Our target is a Sphingomonas protein containing an antitoxin Xre/MbcA/ParS-like toxin-binding domain, and the sequence here may be just one domain of it: MPADSAERQGRVTTLAWRLLGGRDEAMAFLNNHDEMLGGRPLDLAVASVEGCEAVERAIAAKAVA

Its site consists of helical surfaces, a short glycine turn and the C-terminal tail. Facing them is an antibody Fv, which starts as: VH: QVQLQQSGPRLVRPSQTLSLTCAISGDSITSSGATWSWIRQSPSRGLEWLGRTTYSDGWQNDYAVSVKSRITVNPDTSRNQFTLQLNSVTPEDTALYYCARRSVSVSSTDELKSYWGQGTLVTVSS VL: QSALTQPASVSGSPGQSITISCTGTSSDIGRYIAVSWYQQHPDKAPKVLLYEVSKRTSGVSSRFSGSKSGNTASLTISGLQAEDQADYHCSSLTSNLEFVFGGGTKLTVL

Computed backbone of the complex, before any changes:
């Protein structure tokens, strides 16, 4: 996998793990089709900078103090 | 019904450690998807997020930079509770302290559940 | 001083619309779409009204709406009602994955 794609994968995985309440919830979100994003979040993040930013936004949006 | 019940002293002297407990009923502290937080409120600073703890592959803690050198959040699975420890307090730590639970169901889009304790007013004074 | 700037107070008459602003930086409001709004009545814990800038939590009236442009988020309350009189707080996730709040806005319904 190209280095920039691997970096994007690492970013969204870490963010999801910290903000979605743990590893299981993070993996469930990243691996399942998301209707608002229009695809599997992990695939979207790996495919492009724009996809990664959309996935990060979707993860962060669920974060509430 | 999830409920968060706070307890702890209401008066703490400067330089001492402030300790508060948040006991949970109707849910487990290790519940998947749950994040457990401390937030405080004062007239001068308003609401202030202090930190959180999350159970996944072990406990993961995140603390606000402003208090990171003095704060510890301790989960206790056997008592189904979590505590706030804030060391070396000053009168500026006088505030109404809340514990809170946040969760988002990853199997249900756009649903946020948020529960707060009743609040504990802690005065830091000689 | 709070990390996000809100007006200290706003007022409106029943039936009117009001907007409360919340201004931060590119490291918080401008970084993500993780803006939340809380309603707080006297002697009560804050209640999340909106999250993800504009999404209402269950049971929150469609009179409450949110938006964001650049580093500024806004809460709009239309059809103002007496029970809307409360304190309103904004919050945002930061680039350090912390949360910051505004100083709060006291809404008076005249």
């Amino acid at each position: 996998m190209p280095a920039d794609s691997a970096e994007r994968q690492g970013r969204v995985t870490t963010l999801a793990w910290r903000l979605l309440g743990g590893r299981d919830e993070a993996m469930a979100f990243l691996n399942n089709h998301d209707e608002m994003l229009g695809g599997r979040p992990l695939d979207l993040a790996v495919a492009s900078v724009e996809g990664c930013e959309a996935v990060e936004r979707a993860i962060a949006a669920k974060a509430v103090a | 019904q999830v409920q968060l019940q706070q307890s702890g002293p209401r008066l703490v002297r400067p330089s001492q450690t402030l300790s508060l407990t948040c006991a949970i009923s109707g849910d487990s502290i290790t519940s998947s998807g749950a994040t457990w937080s401390w937030i405080r409120q004062s007239p001068s600073r308003g609401l202030e997020w202090l930190g959180r703890t999350t159970y996944s592959d072990g406990w993961q803690n995140d603390y606000a930079v402003s208090v990171k050198s003095r704060i510890t959040v301790n989960p206790d699975t056997s008592r189904n509770q979590f505590t706030l420890q804030l060391n070396s307090v000053t009168p500026e730590d006088t505030a109404l302290y809340y514990c809170a639970r946040r969760s988002v169901s990853v199997s249900s889009t756009d649903e946020l559940k948020s529960y707060w304790g009743q609040g504990t007013l802690v005065t830091v004074s000689s | 001083q709070s990390a996000l700037t809100q007006p200290a107070s706003v007022s409106g008459s029943p039936g009117q619309s009001i907007t409360i602003s919340c201004t931060g930086t590119s490291s918080d409001i401008g970084r993500y779409i993780a803006v939340s709004w809380y309603q707080q009545h006297p002697d009560k814990a804050p209640k999340v009204l909106l999250y993800e800038v504009s999404k209402r939590t269950s049971g929150v009236s469609s009179r409450f709406s949110g938006s964001k442009s650049g580093n500024t988020a806004s809460l709009t309350i239309s059809g103002l009602q007496a029970e809307d009189q409360a304190d309103y707080h904004c919050s945002s996730l930061t680039s350090n994955l912390e949360f910051v709040f505004g100083g709060g806005t006291k809404l008076t319904v005249l």

Numbering is sequential along each chain. H: and L: mark the binder's heavy and light chains, and residues without a prefix, such as G21 in the turn or A65 in the tail, are the target's. Every structure and outcome here is a computed prediction, unchecked by experiment. Each round modifies the working design, the best so far, and is compared with it.

Does H:R102T sacrifice binding strength? Yes, predicted strength is sacrificed. In CDR-H3, the arginine hydrogen-bonds to the backbone of L19 and V64 and rests against V64. Threonine is probably too short to span that gap, although the variant cannot be placed reliably on the target. Arginine stays.

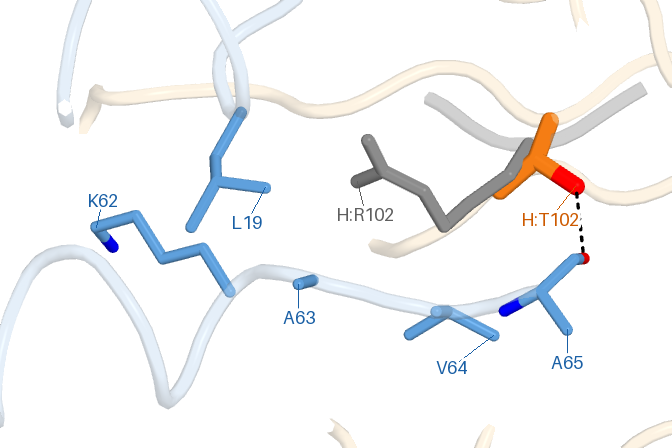
H:R102T beside target L19, V64 and A65, with the old side chain gray, the new one orange and target residues blue. Dashes in these pictures mark polar contacts in a single prediction; the description keeps to bonds found in a majority of the models.

What consequence does H:D57T + L:A34L have for binding? Predicted binding becomes far weaker. H:D57 in CDR-H2 starts with a salt bridge to R23, while L:A34 in CDR-L1 grazes A60, A61 and A63. Lost charge or added bulk could be responsible, but the replacements come together and yield no dependable structure. Neither is kept.

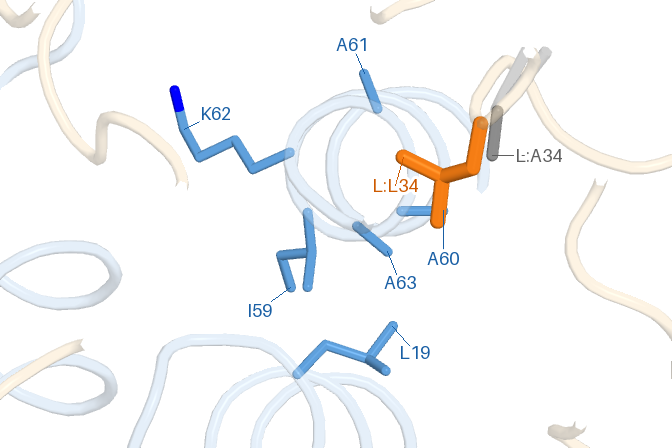
L:A34L, laid onto the earlier design's pose, near target A60, A61 and A63.

What is your best estimate: does H:S107R + L:I33D strengthen, weaken or preserve binding? It strengthens it greatly, by this prediction. The CDR-H3 serine has no lasting contact, whereas arginine forms a salt bridge with E25 and lies against A28. In CDR-L1, aspartate gives up most of isoleucine's contact with A61. Elsewhere, H:S56 gains a hydrogen bond to the R23 backbone. The new charge pair is an attractive explanation, though neither replacement is tested alone. Both enter the working design.

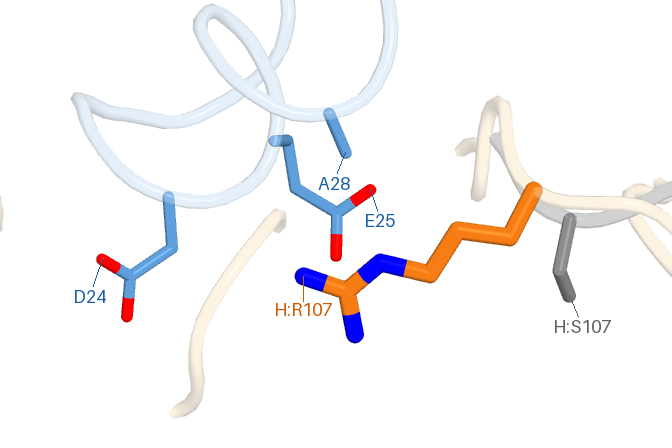
H:S107R with target D24, E25 and A28.

How is the thermodynamic favourability of binding affected by H:V106A + L:Y32S? It goes down in the prediction. The CDR-H3 valine nestles among L20, E25, A28, F29 and K62, while alanine retains only the F29 contact and a backbone hydrogen bond to E25. In CDR-L1, serine loses tyrosine's contact with A60. Either truncation plausibly leaves less surface buried, and both are dropped.

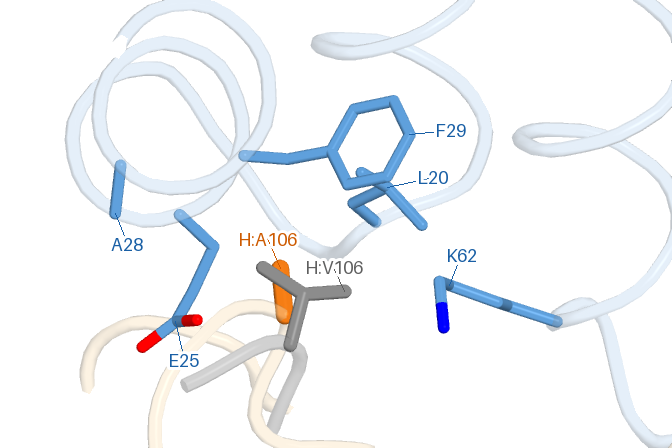
H:V106A with target L20, E25, A28, F29 and K62.

How does H:D57G alter the interaction? It leaves the modelled interaction essentially unaltered. In the current working design, this aspartate leans on W17, and glycine makes no persistent contact. The side chain therefore seems to contribute little here, but removing it brings no advantage, so it stays.

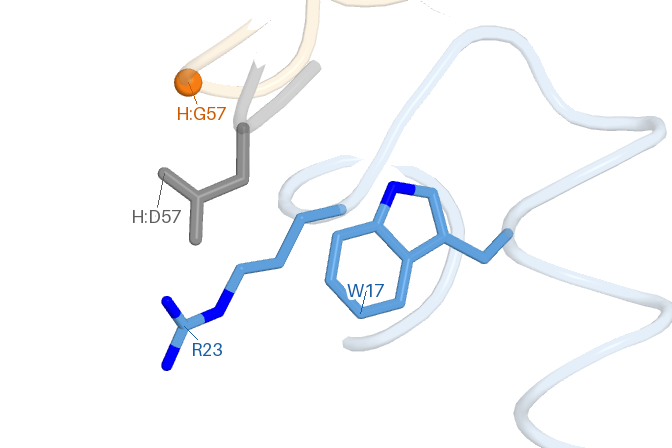
H:D57G with target W17 and R23.

With L:E52V, is binding tightened or loosened? Greatly loosened, by the look of the prediction. Both side chains touch A61 from CDR-L2. L:A34 loses its own contact with A61, yet L:L93 gains one with L19, and a potentially repulsive approach between L:K55 and K62 disappears. These contacts do not explain so large a loss. We keep glutamate.

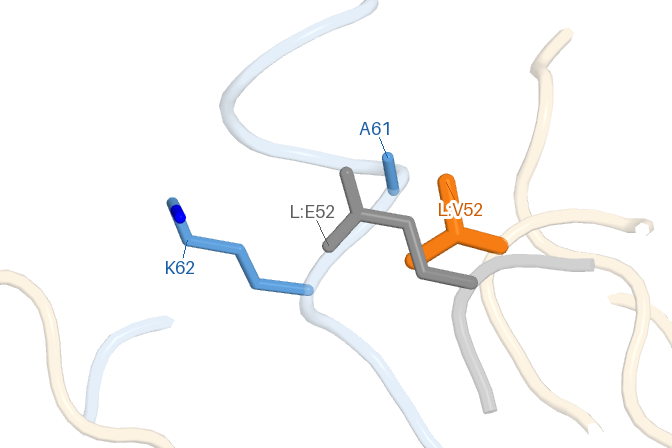
L:E52V with target A61 and K62.

Does H:T35I sacrifice binding strength? No, predicted strength improves. The CDR-H1 threonine only brushes G21, whereas isoleucine settles against it. Glycine leaves its backbone accessible, and a larger nonpolar side chain probably covers it better. H:R52 also gains a hydrogen bond to the R18 backbone, while H:R102 shifts its bond from A65 to K62. This replacement is carried forward.

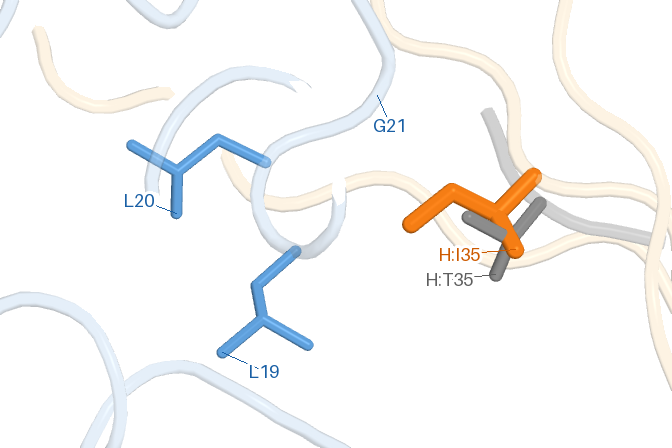
H:T35I with target L19, L20 and G21.

What consequence does H:S32N + H:I35L have for binding? Next to none; computed binding is about the same. Within CDR-H1, asparagine turns serine's glancing contact with D24 into a hydrogen bond, and leucine covers G21 as isoleucine does. Meanwhile, H:R102 trades bonds to the K62 and V64 backbones for one to A65. Gains and losses may cancel, and the working design stands.

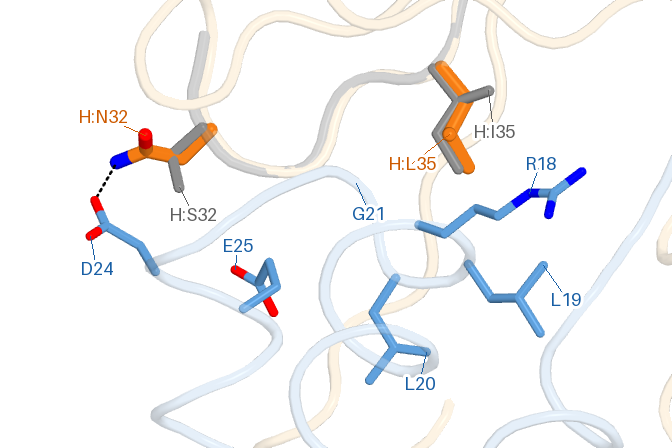
H:S32N + H:I35L with target G21, D24 and E25.

Would you expect H:S105P to strengthen, weaken or preserve binding? It strengthens it, by the computed estimate. Serine makes no consistent contact, but with proline this CDR-H3 position forms a backbone hydrogen bond to K62. Neighbouring H:V104 also reaches L20, although H:V106 leaves A28. Proline restricts the backbone and may hold the loop in a shape that suits the site. It joins the working design.

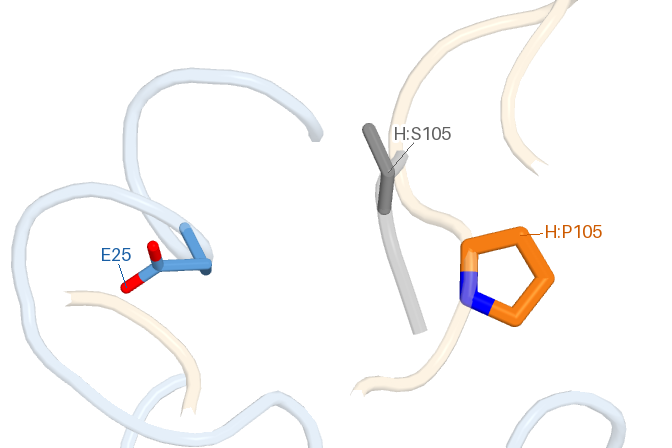
H:S105P with target E25.

How does the favourability of binding respond to H:T54M? It is predicted to be largely unaffected. Threonine in CDR-H2 touches G21, and methionine extends that contact to W17 and R18. The cost of ordering a flexible side chain may offset the extra packing. We keep threonine.

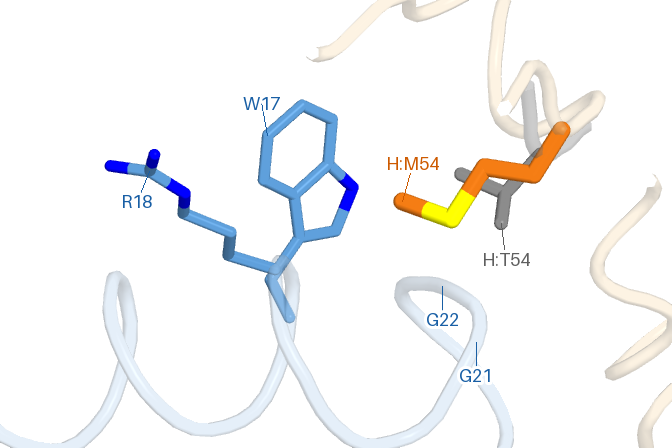
H:T54M with target W17, R18, G21 and G22.

How does H:G33V alter the interaction? The modelled interaction is diminished. This CDR-H1 glycine hydrogen-bonds to E25 through its backbone. Valine merely lies against E25, and neighbouring H:S32 loses its own hydrogen bond to that glutamate. A side chain here may obstruct the loop's close approach, so glycine stays.

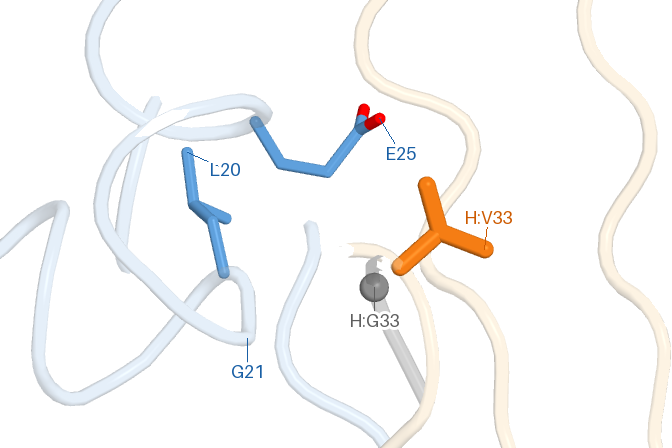
H:G33V with target L20, G21 and E25.

With L:L93W, is binding tightened or loosened? Much loosened, according to the prediction. The CDR-L3 leucine fits against L19, A60 and A63. Tryptophan loses A63, while L:L97 leaves L15 and the H:P105 bond to K62 disappears. The bulky ring probably unsettles the surrounding fit, and it is not adopted.

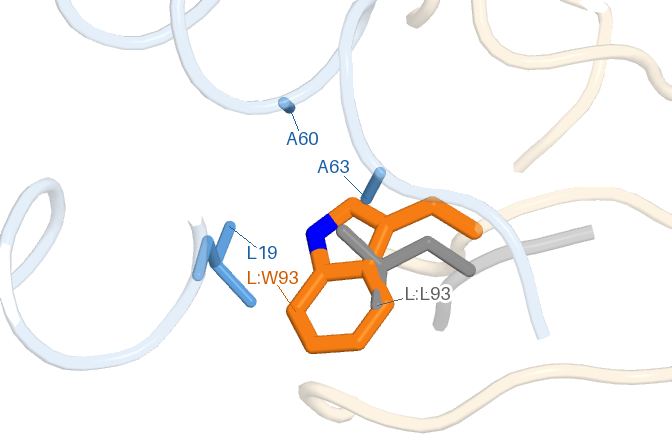
L:L93W with target L19, A60 and A63.

Does H:V106I sacrifice binding strength? No, predicted strength is roughly preserved. Valine now touches L20 and E25, and isoleucine adds A28 and F29. There seems to be room for another methyl group in this part of CDR-H3, but little reward for it. Valine remains.

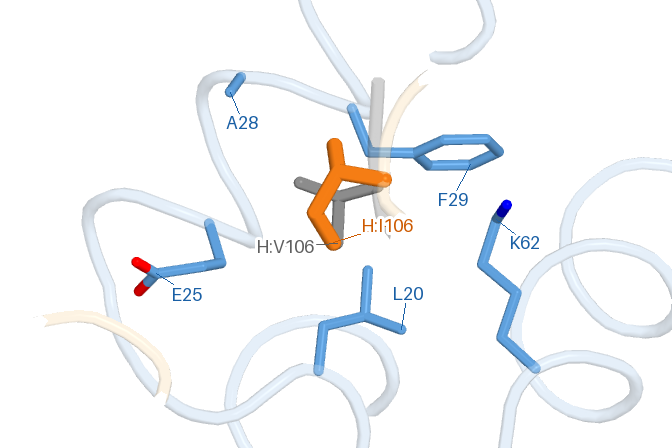
H:V106I with target L20, E25, A28 and F29.

What consequence does H:R102W + L:D33F have for binding? Computed binding becomes weaker. Tryptophan lies against V64 and A65 but lacks arginine's hydrogen bond to the A65 backbone. Other heavy-chain residues gain bonds to the tail, while L:Y51 and L:F101 lose touch with it. Phenylalanine, like aspartate, only skims A61. An altered grip on the tail is a plausible cause, though the pair cannot be separated. Both are discarded.

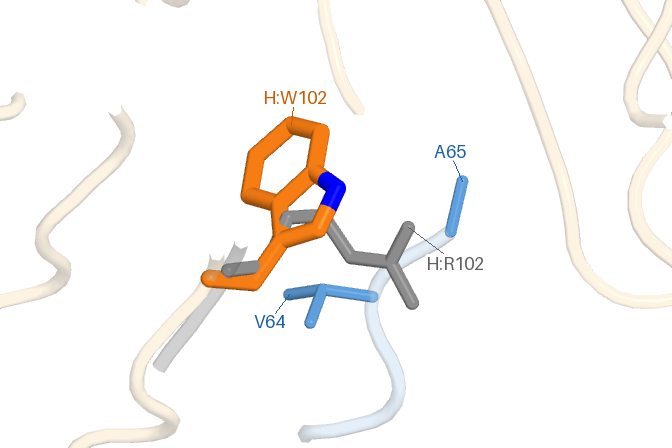
H:R102W with target V64 and A65.

What is your estimate for L:Y32Q + L:F99W: is binding strengthened, weakened or preserved? Weakened, by this prediction. Glutamine in CDR-L1 still meets A60, and tryptophan in CDR-L3 still covers A63, V64 and A65. However, H:R102 loses its bond to A65, and L:A34 parts from A61. Either replacement might disturb its neighbours while keeping its own partners. Neither goes forward.

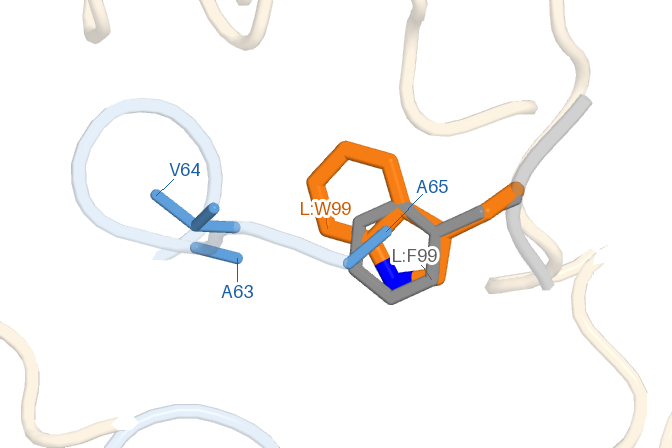
L:F99W with target A63, V64 and A65.

How is the favourability of binding affected by H:G33K? It is predicted to go down. Lysine offers a charge opposite to that of E25, yet hardly meets it, and glycine's backbone hydrogen bond is lost. As with valine, the side chain appears to get in the way. The working design is unchanged.

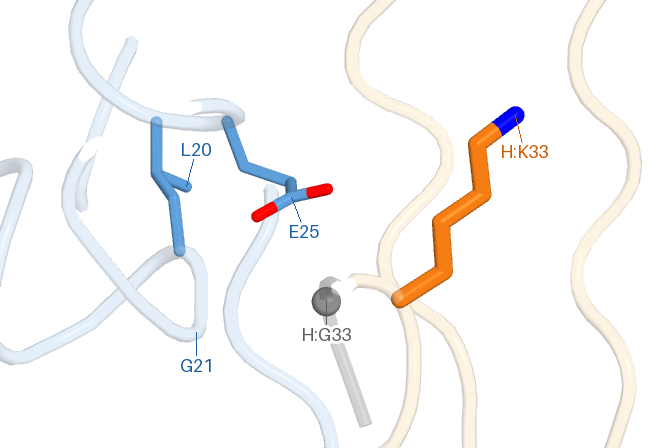
H:G33K with target L20, G21 and E25.

How does H:G33R alter the interaction? The predicted interaction is diminished. Arginine does form a salt bridge with E25, but the hydrogen bonds to E25 from this position's backbone and from H:S32 both vanish. Valine, lysine and arginine all forfeit the backbone bond, which suggests that it matters more here than charge pairing. Glycine is retained.

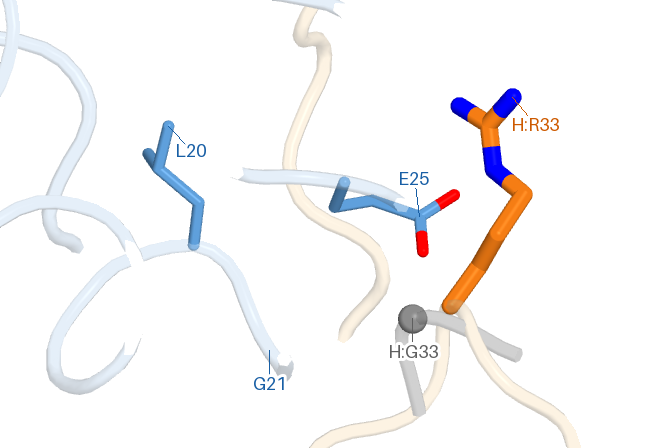
H:G33R with target L20, G21 and E25.

With H:V104I, is binding tightened or loosened? Seemingly neither, as modelled. Isoleucine keeps the CDR-H3 valine's contacts with L20 and K62 and adds V64, but H:P105 loses its bond to K62. The exchange may be an even one, and valine stays.

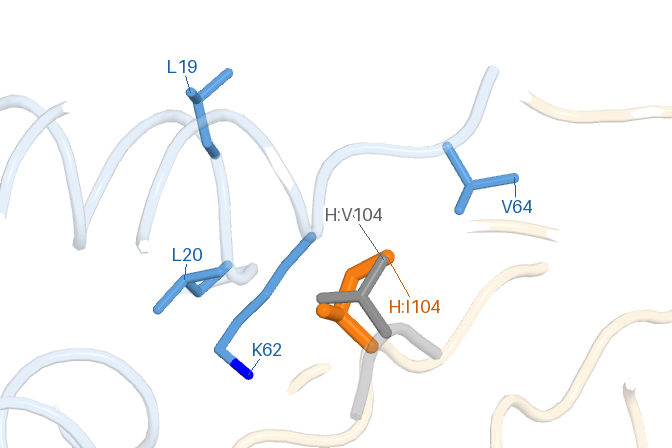
H:V104I with target L19, L20, K62 and V64.

The best design of the series carries H:T35I + H:S105P + H:S107R + L:I33D and is predicted to bind far better than the start: VH: QVQLQQSGPRLVRPSQTLSLTCAISGDSITSSGAIWSWIRQSPSRGLEWLGRTTYSDGWQNDYAVSVKSRITVNPDTSRNQFTLQLNSVTPEDTALYYCARRSVPVRSTDELKSYWGQGTLVTVSS VL: QSALTQPASVSGSPGQSITISCTGTSSDIGRYDAVSWYQQHPDKAPKVLLYEVSKRTSGVSSRFSGSKSGNTASLTISGLQAEDQADYHCSSLTSNLEFVFGGGTKLTVL

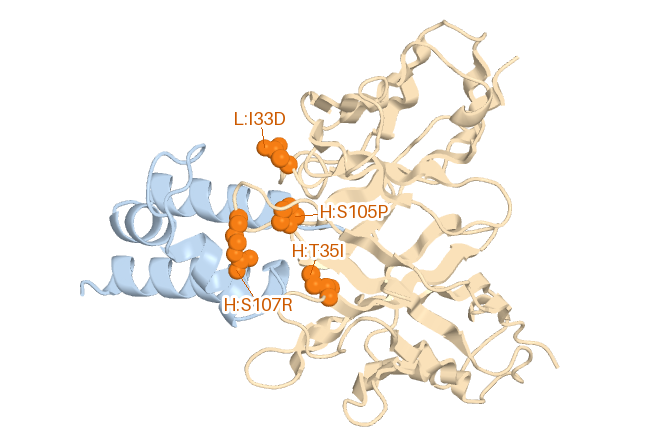
The whole final complex, with the target pale blue, the binder pale orange and side chains that differ from the start as orange spheres.

So what does this target want from a binder? Around E25, the predictions favour hydrogen bonds from H:S32 and the backbone of H:G33. They also favour a positive side chain at H:107, although that evidence comes only in combination with L:I33D. The G21 turn suits a nonpolar residue such as isoleucine at H:35. Against L20 and K62, they favour proline at H:105 between modest aliphatic side chains, with no gain from enlarging either valine to isoleucine. Along A60 to A65, they favour arginine at H:102, glutamate at L:52 and leucine at L:93, with less direct support for the aromatic L:Y32 and L:F99.

The predictions argue against adding a side chain at H:33, even one of complementary charge, and against tryptophan at L:93, valine at L:52 or threonine at H:102. Extra contact alone often brings no predicted benefit, so weigh each replacement by what it displaces as well as by what it touches.